The target is a VRR-NUC domain protein from environmental samples, possibly a single domain of it.

Target sequence: MRENFVEKKLKLAAESFRGVAIKFVSPSLTGVPDRIVILPKGKICFVELKAPRRKPSKMQRYVLRKLYRLGARVAVVDNVVTAKRLIEVLIR

Starting nanobody, numbered sequentially along the chain: DVQLVESGGGLVQPGGSLRLSCAASESIFIFLTMAWYRQGPGEQRELVAVIVTGGNTTYADSVKGRFTISRDNAKNMVYLLMSNLRPEDTAVYYCNREAGGPWGQGTQVTVSS

Predicted starting complex, target first:
């Protein structure tokens, strides 16, 4: 199972609840999470997508921790089950 | 990969309570969705409870209102507080990331009078 399949399932899950899963790009910061998930009522999660059983790089982990310490909701997602679960639980 | 050690199981009477613990040795633990599973005698492993990053939870219907999953991100711990235990809750309980593996040895919970 590849990372792009996990990404597609995350996007579809977010859209099924009238949310978005959009690409996150920062020209000034290397290692930002791949996606921002935004759900109704302002529920936001930064998501780092990985192929199954792959881990974020050292720089990506540093950025994830920085966002987490600032109070952002941050997830690492490496499979379709977790992608769907995250959305279903966050929307509630 | 992630190393997970479950503990806290034991023998209890119906109606009793137990708290299971899961120690995770994983640097990205706080970003992972974690779950408890159980496997009864001759049964397939089944999902019991899930906790996502940020603390939101969901439960199997058979345990709603009786079990509580929680996490301590500072200690890399996941817990399962089990209340009002029934004989059908008898199983080996496993902690893992959702849809994950490899599995630990689990912790045995036996509910019997």
């Amino acid at each position: 199972m590849r990372e792009n399949f996990v990404e597609k399932k995350l996007k579809l899950a977010a859209e099924s609840f009238r949310g978005v899963a959009i690409k996150f790009v920062s020209p000034s910061l290397t290692g930002v999470p791949d996606r921002i998930v935004i759900l109704p009522k302002g529920k936001i999660c930064f998501v780092e997508l990985k192929a199954p059983r792959r881990k974020p790089s050292k720089m990506q982990r540093y950025v994830l921790r920085k966002l987490y310490r600032l109070g952002a909701r941050v997830a690492v997602v490496d499979n379709v089950v977790t992608a769907k679960r995250l959305i279903e639980v966050l929307i509630r | 990969d992630v190393q997970l050690v479950e503990s806290g199981g034991g023998l209890v009477q119906p109606g009793g309570s137990l708290r299971l613990s899961c120690a995770a040795s994983e640097s990205i633990f706080i970003f992972l969705t974690m779950a408890w599973y159980r496997q009864g005698p001759g049964e397939q492993r089944e999902l019991v409870a899930v906790i996502v990053t940020g603390g939101n939870t969901t439960y199997a219907d058979s345990v709603k209102g009786r079990f509580t999953i929680s996490r301590d991100n500072a200690k890399n711990m996941v817990y399962l507080l089990m209340s009002n235990l029934r004989p059908e809750d008898t199983a080996v309980y496993y902690c893992n990331r959702e849809a994950g593996g490899p599995w630990g040895q689990g912790t045995q919970v036996t509910v019997s009078s």

All structures and binding outcomes described here are computational predictions, not measurements.

## Round 1: positions 27 and 31

Together, p.Ser27Ala and p.Phe31Leu are expected to reduce affinity sharply. In the starting binder's CDR1, Ser27 hydrogen-bonds through its backbone to target Arg65. Phe31 lies against target Leu64, Arg65, Tyr68, Val74, Ala75 and Val76, and forms a backbone-to-backbone hydrogen bond with Val76. The variant has no reliable modelled pose. Alanine retains the backbone groups, so suspicion falls on the lost ring.

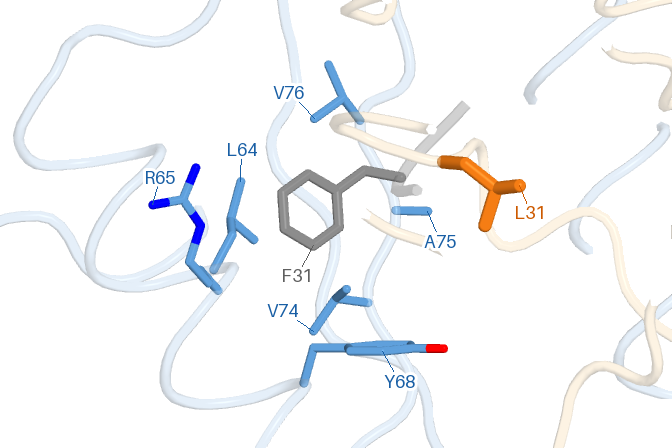
The binder's p.Phe31Leu, with the old side chain gray, the new one orange, and target residues including Leu64, Tyr68 and Val76 blue. Throughout, dashed lines are the polar contacts of just the one model drawn; the text counts only contacts that most of the models share.

## Round 2: position 31

On its own, p.Phe31Leu is also expected to reduce affinity greatly. Again the binder cannot be placed with confidence, so this mutation is enough to account for the previous result. Leucine is hydrophobic but smaller than phenylalanine, and probably cannot cover the same surface between the target's helix and strand.

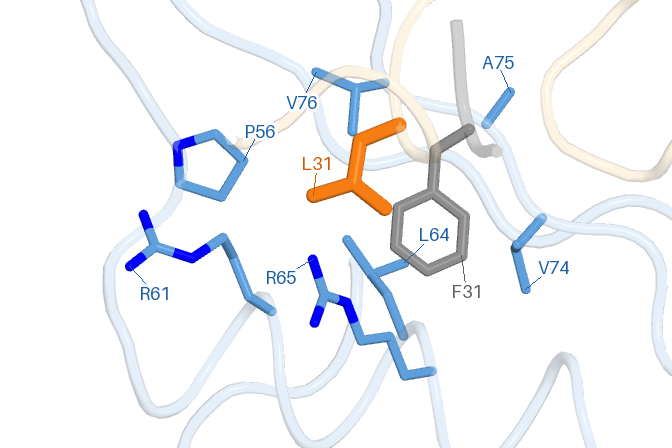
The p.Phe31Leu mutation beside target Leu64, Arg65 and Val74 to Val76.

## Round 3: position 52

With p.Val52Phe, a large reduction in affinity is expected. The binder's Val52, in CDR2, rests against Leu86 and Val89 on a target helix. No dependable pose emerges with phenylalanine. The surface is hydrophobic, but a rigid ring may be too bulky for the space available.

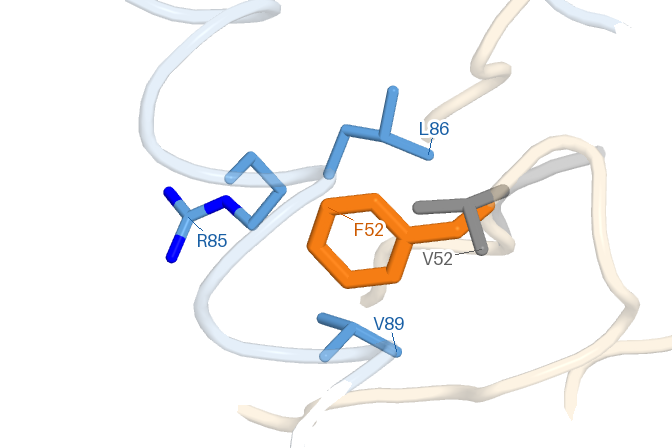
The p.Val52Phe variant laid onto the earlier pose, near target Arg85, Leu86 and Val89.

## Round 4: positions 53 and 101

Combining p.Thr53Ile with p.Gly101Tyr is expected to reduce affinity substantially. The binder's Thr53, in CDR2, touches target Val74 and Ala75 and hydrogen-bonds to the Val74 backbone, while Gly101 in CDR3 has no lasting contact. The variant's pose is uncertain. Isoleucine lacks the hydroxyl for that bond, though replacing a flexible glycine could also disturb CDR3.

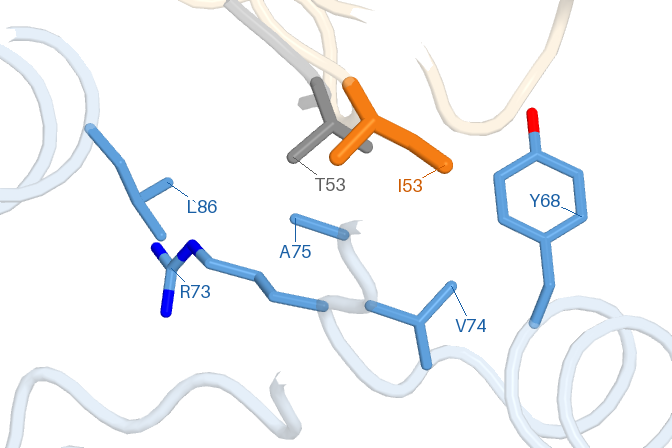
The p.Thr53Ile mutation near target Arg73, Val74 and Ala75.

## Round 5: positions 31 and 97

The pair p.Phe31Met and p.Arg97Gln is expected to reduce affinity markedly. Methionine puts a flexible chain in place of the binder's flat ring, and neutral glutamine cannot keep the salt bridge from Arg97 in CDR3 to target Asp78. No trustworthy pose results, and either loss could be responsible.

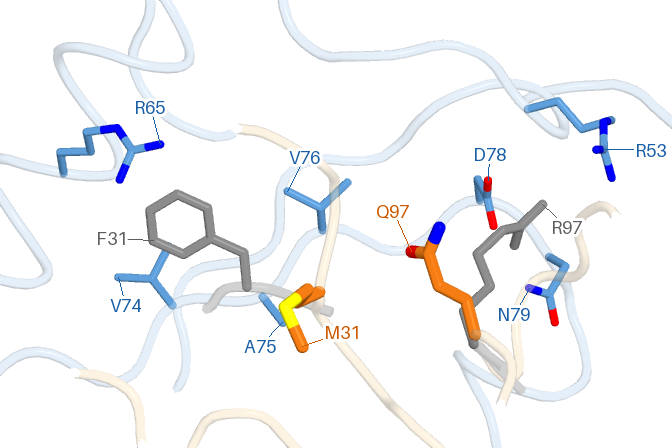
The p.Phe31Met and p.Arg97Gln variant laid onto the earlier pose, with target Arg65, Val76 and Asp78.

## Round 6: positions 33 and 52

Affinity is expected to stay about the same with p.Thr33Val and p.Val52Leu. The binder's Thr33, in CDR1, only grazes target Thr82, whereas valine packs against it. Leu52 keeps target Leu86 and Val89 and reaches Leu90, and framework Leu47 meets target Arg85.

However, binder Phe31 loses target Tyr68, and binder Thr53 trades its packing on Val74 and Ala75 for Tyr68. The gains and losses may cancel. The starting binder remains the best design so far.

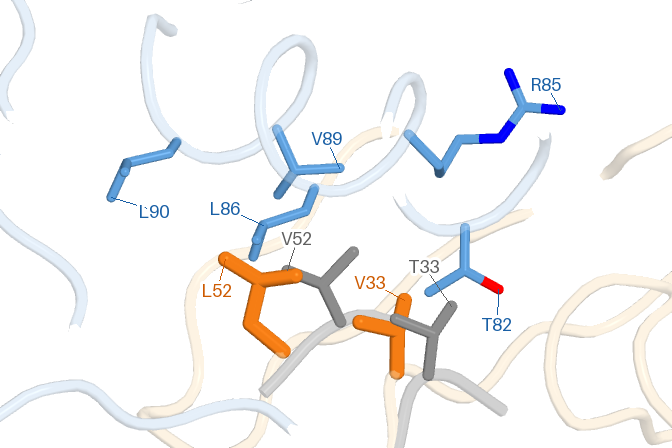
The p.Val52Leu and p.Thr33Val mutations with target Thr82, Leu86, Val89 and Leu90.

## Round 7: positions 33 and 101

Introducing p.Thr33Tyr and p.Gly101Trp is expected to reduce affinity severely. Neither original binder residue contributes much contact, so lost interactions do not explain why the pose becomes unreliable. Tyrosine might crowd target Thr82, or tryptophan might distort CDR3.

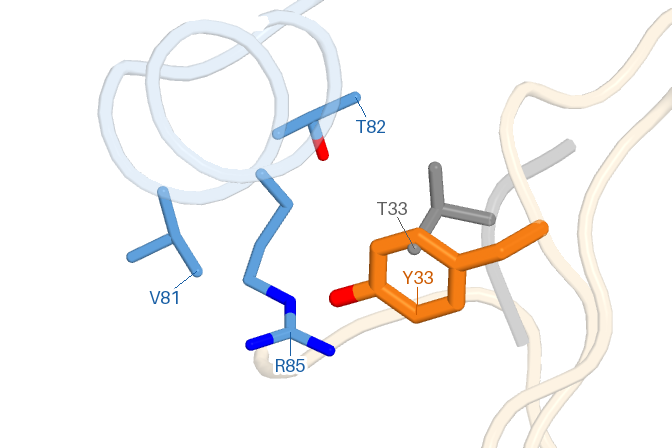
The p.Thr33Tyr mutation near target Val81, Thr82 and Arg85.

## Round 8: positions 97 and 98

A steep reduction in affinity is expected from p.Arg97Asn with p.Glu98Asp. The binder's Glu98, in CDR3, packs against target Val81 and Arg85, forms a salt bridge with Arg85 and makes a backbone hydrogen bond to Thr82. Aspartate keeps the charge on a shorter chain, while asparagine at 97 removes the charge that pairs with target Asp78. The variant cannot be placed reliably, and this round does not separate the two effects.

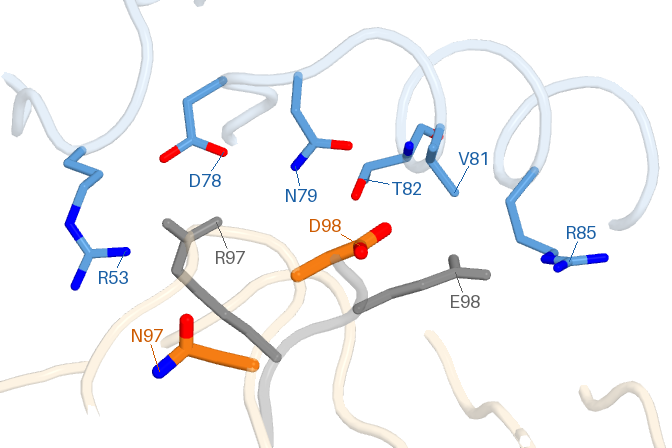
The p.Glu98Asp and p.Arg97Asn variant laid onto the earlier pose, near target Asp78, Thr82 and Arg85.

## Round 9: position 102

The mutation p.Pro102Asp is expected to leave affinity essentially unchanged. The binder's Pro102, in CDR3, has no persistent contact, whereas aspartate forms a salt bridge with target Arg53. A peripheral charge pair may add little because both partners already interact well with water. The mutation is not kept.

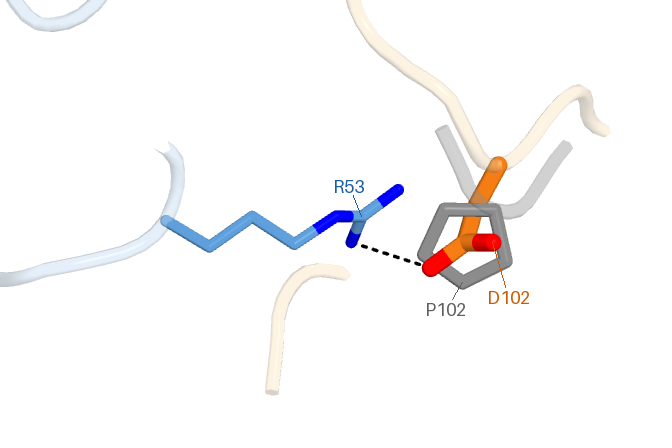
The p.Pro102Asp mutation and target Arg53.

## Round 10: positions 56 and 98

Pairing p.Asn56Ser with p.Glu98Lys is expected to reduce affinity considerably. The binder's Asn56, in CDR2, touches target Val89, which serine may be too short to reach. Lysine at 98 puts a positive charge where glutamate paired with target Arg85. Repulsion is plausible, but there is no reliable pose to confirm it.

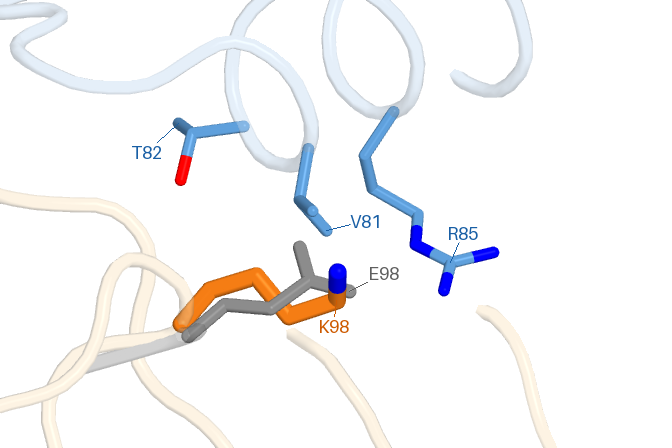
The p.Glu98Lys variant laid onto the earlier pose, beside target Val81, Thr82 and Arg85.

## Round 11: positions 30 and 98

With p.Ile30Leu and p.Glu98Arg, affinity is expected to be much reduced. The binder's Ile30, in CDR1, leans on target Tyr68, and leucine changes its shape but not its hydrophobicity. The pose is again uncertain. Charge reversal near target Arg85 is the feature shared with round 10, making it the likelier cause, although neither round isolates it.

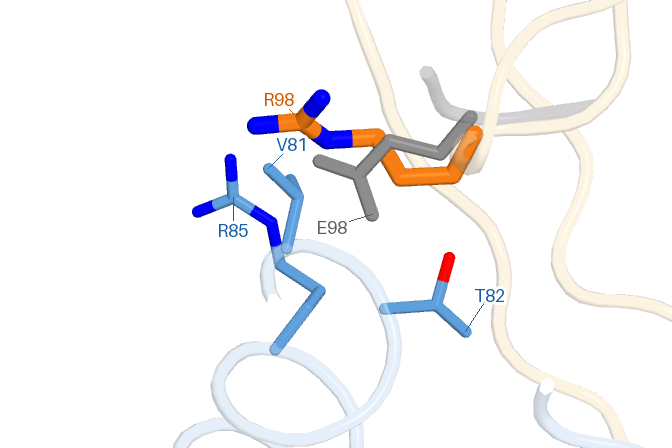
The p.Glu98Arg variant laid onto the earlier pose, beside target Val81, Thr82 and Arg85.

## Round 12: position 52

The single mutation p.Val52Tyr is expected to reduce affinity by a wide margin. Like phenylalanine, tyrosine leaves the binder without a convincing pose. Since leucine was accommodated in round 6, the surface at target Leu86 and Val89 seems to accept a somewhat larger aliphatic chain but not an aromatic ring.

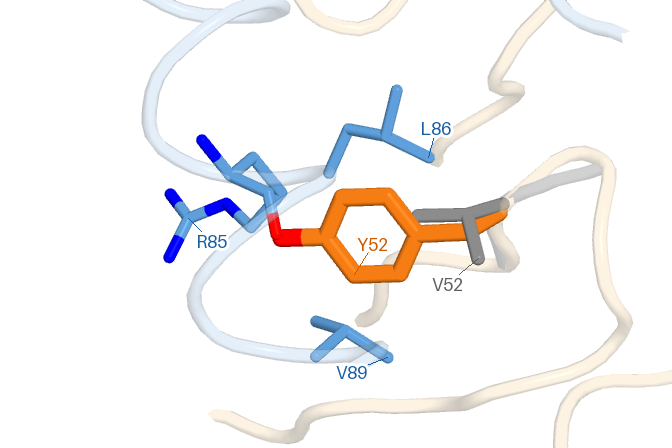
The p.Val52Tyr variant laid onto the earlier pose, near target Arg85, Leu86 and Val89.

## Round 13: positions 27 and 53

The combination of p.Ser27Phe and p.Thr53Asn is expected to reduce affinity heavily. Phenylalanine adds bulk where the binder's backbone meets target Arg65. Asparagine can hydrogen-bond, but may not reproduce threonine's fit against target Val74 and Ala75. With no dependable pose, the cause remains open.

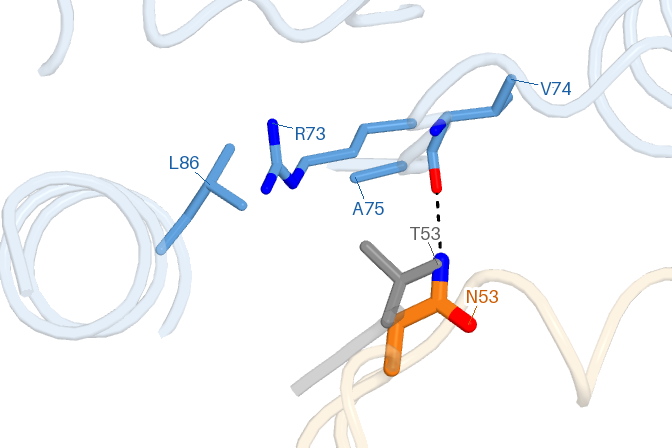
The p.Thr53Asn mutation near target Arg73, Val74 and Ala75.

## Round 14: positions 58 and 98

Together, p.Thr58Asp and p.Glu98Asp are expected to enhance affinity. The binder's Thr58, in CDR2, touched target Val89; aspartate instead packs against Arg92 and forms a salt bridge with it. Binder Asp98 keeps the salt bridge to target Arg85 but gives up Val81 and the hydrogen bond to Thr82. Also lost are binder Ile28's contact with target Pro56, Thr57's backbone bond to target Arg92 and Ala99's contact with target Val81.

The new charge pair may outweigh these losses, though neither mutation is tested alone. Aspartate is tolerated at 98 here, which points toward the loss of binder Arg97 as the problem in round 8. Both mutations are carried forward in the best design so far.

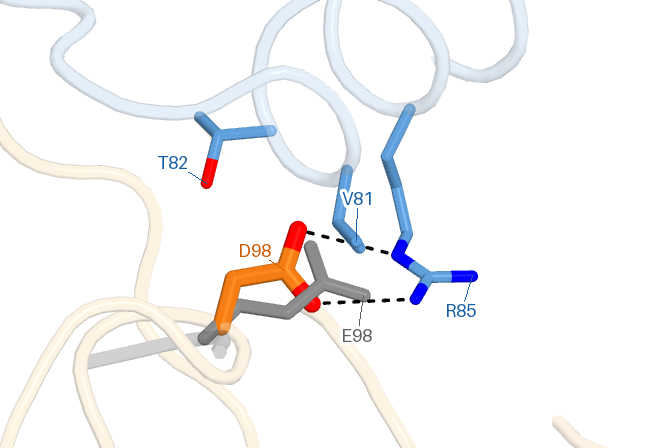
The p.Glu98Asp mutation beside target Val81, Thr82 and Arg85.

## Round 15: position 31

Relative to the updated design, p.Phe31Ile is expected to reduce affinity drastically. The binder's ring still spans the target patch from Leu64 to Val76, and isoleucine yields no reliable pose. As with leucine, hydrophobicity alone seems unable to replace a broad, flat side chain.

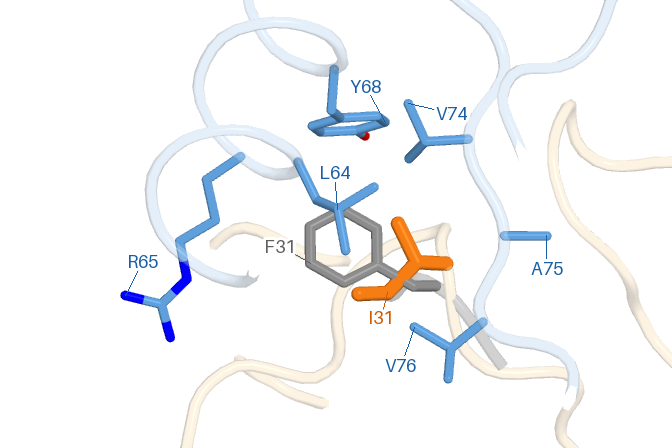
The p.Phe31Ile mutation among target Leu64, Tyr68 and Val74 to Val76.

## Round 16: position 52

The mutation p.Val52Ile is expected to enhance affinity. In the best design so far, binder Val52 already touches target Leu86, Val89 and Leu90, and isoleucine has the same partners, so no new contact explains the gain. It keeps valine's branching near the backbone and adds one carbon, which may fill the space more snugly. Ile52 is carried forward with Asp58 and Asp98.

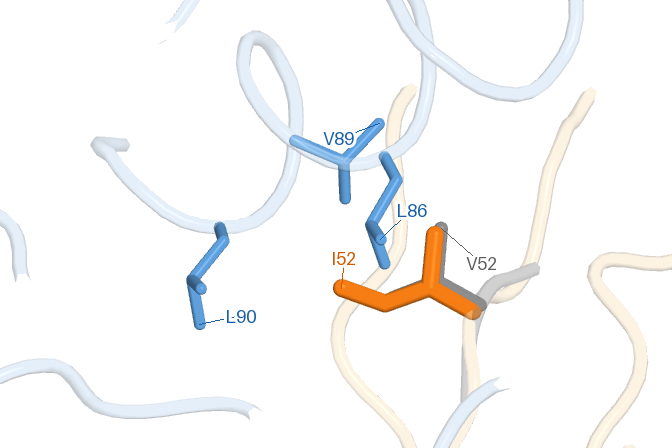
The p.Val52Ile mutation against target Leu86, Val89 and Leu90.

## Round 17: positions 52 and 98

A large reduction in affinity is expected when p.Ile52Phe accompanies p.Asp98Glu. In the best design so far, binder Asp98 now only brushes target Asn79 and Thr82. Glutamate restores packing on target Val81 and Arg85, a hydrogen bond to Thr82 and the Arg85 salt bridge. Binder Asp58 also pairs with Arg85, and Asn56 touches target Val89.

Yet Phe52 exchanges target Leu90 for Arg85, binder Phe31 loses target Tyr68 and Ala75, and binder Ile28 loses target Val76. Consistent with round 3, the ring probably shifts the binder, loosening CDR1 at a cost the added polar contacts cannot repay.

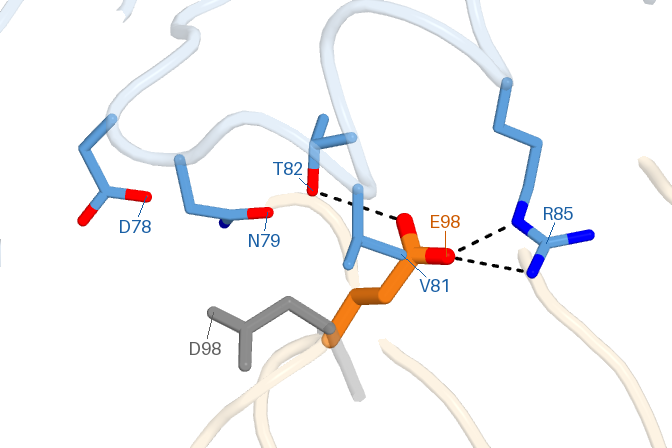
The p.Asp98Glu mutation near target Asn79, Val81, Thr82 and Arg85.

## Round 18: positions 31 and 98

Making p.Phe31Leu and p.Asp98Gly together is expected to reduce affinity strongly. Binder Leu31 retains target Leu64 and Val76, including the backbone bond, but loses Arg65, Tyr68, Val74 and Ala75. Gly98, like the aspartate, hardly contacts the target. Binder Thr33 gains target Thr82, while binder Ile28 and Thr53 lose their packing on target Val76 and Arg73, respectively. The shrunken footprint at 31 offers a likely explanation for round 2 as well.

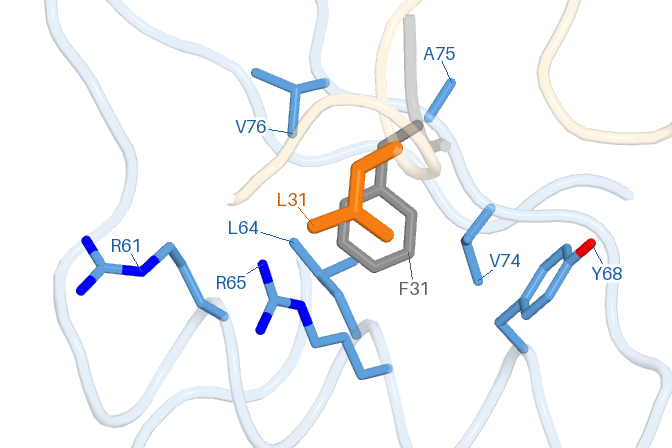
The p.Phe31Leu mutation with target Leu64, Arg65, Tyr68 and Val74 to Val76.

## Round 19: position 31

With p.Phe31His, affinity is expected to be greatly reduced. No confident placement of the binder is found. Histidine keeps a flat ring, but a smaller and more polar one, which probably suits target Leu64, Val74 and Val76 poorly.

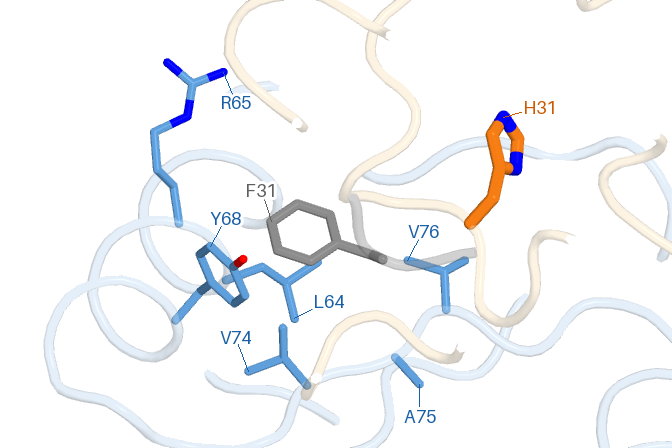
The p.Phe31His mutation among target Leu64, Tyr68 and Val74 to Val76.

## What the predictions favor

The best design overall comes from round 16 and carries p.Val52Ile, p.Thr58Asp and p.Glu98Asp. It has a confidently modelled interface and is expected to bind far more strongly than the starting nanobody.

Final sequence: DVQLVESGGGLVQPGGSLRLSCAASESIFIFLTMAWYRQGPGEQRELVAVIITGGNTDYADSVKGRFTISRDNAKNMVYLLMSNLRPEDTAVYYCNRDAGGPWGQGTQVTVSS

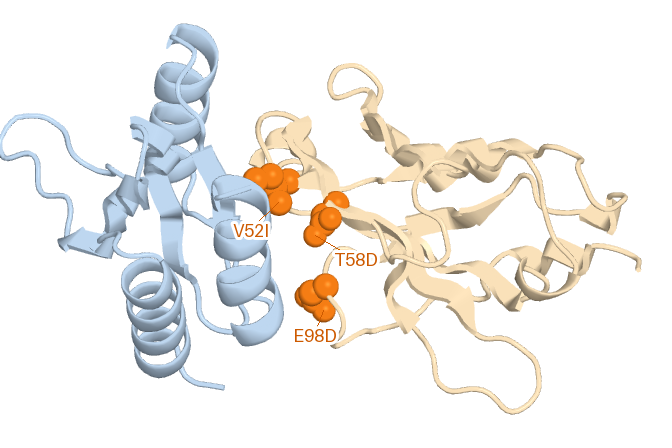
The final complex, with the target pale blue, the binder pale orange and the side chains that differ from the start as orange spheres.

The predictions favor a binder that covers two hydrophobic patches. The one around target Leu64, Tyr68 and Val74 to Val76 calls for phenylalanine at binder position 31, flanked by Ile28 and Ile30. The one at target Leu86, Val89 and Leu90 calls for a branched aliphatic residue at binder position 52, with isoleucine the best tried. Binder Thr53 also looks worth keeping for its hydrogen bond to the target's strand, though it was only changed alongside other residues.

Around these patches, the models favor complementary charges: binder Glu26 with target Lys55, binder Arg97 with target Asp78, and binder Asp58 with target Arg92. An acidic residue at binder position 98 is the safer choice near target Arg85, although it makes little contact in the final model.

The predictions argue against smaller or more polar residues at binder position 31 and aromatic rings at 52. Less certainly, because these changes came in pairs, they disfavor removing the charge at 97, placing a positive charge at 98, and adding bulky rings at 33 or 101. Extra contacts are not expected to help when they come at the expense of the hydrophobic fit.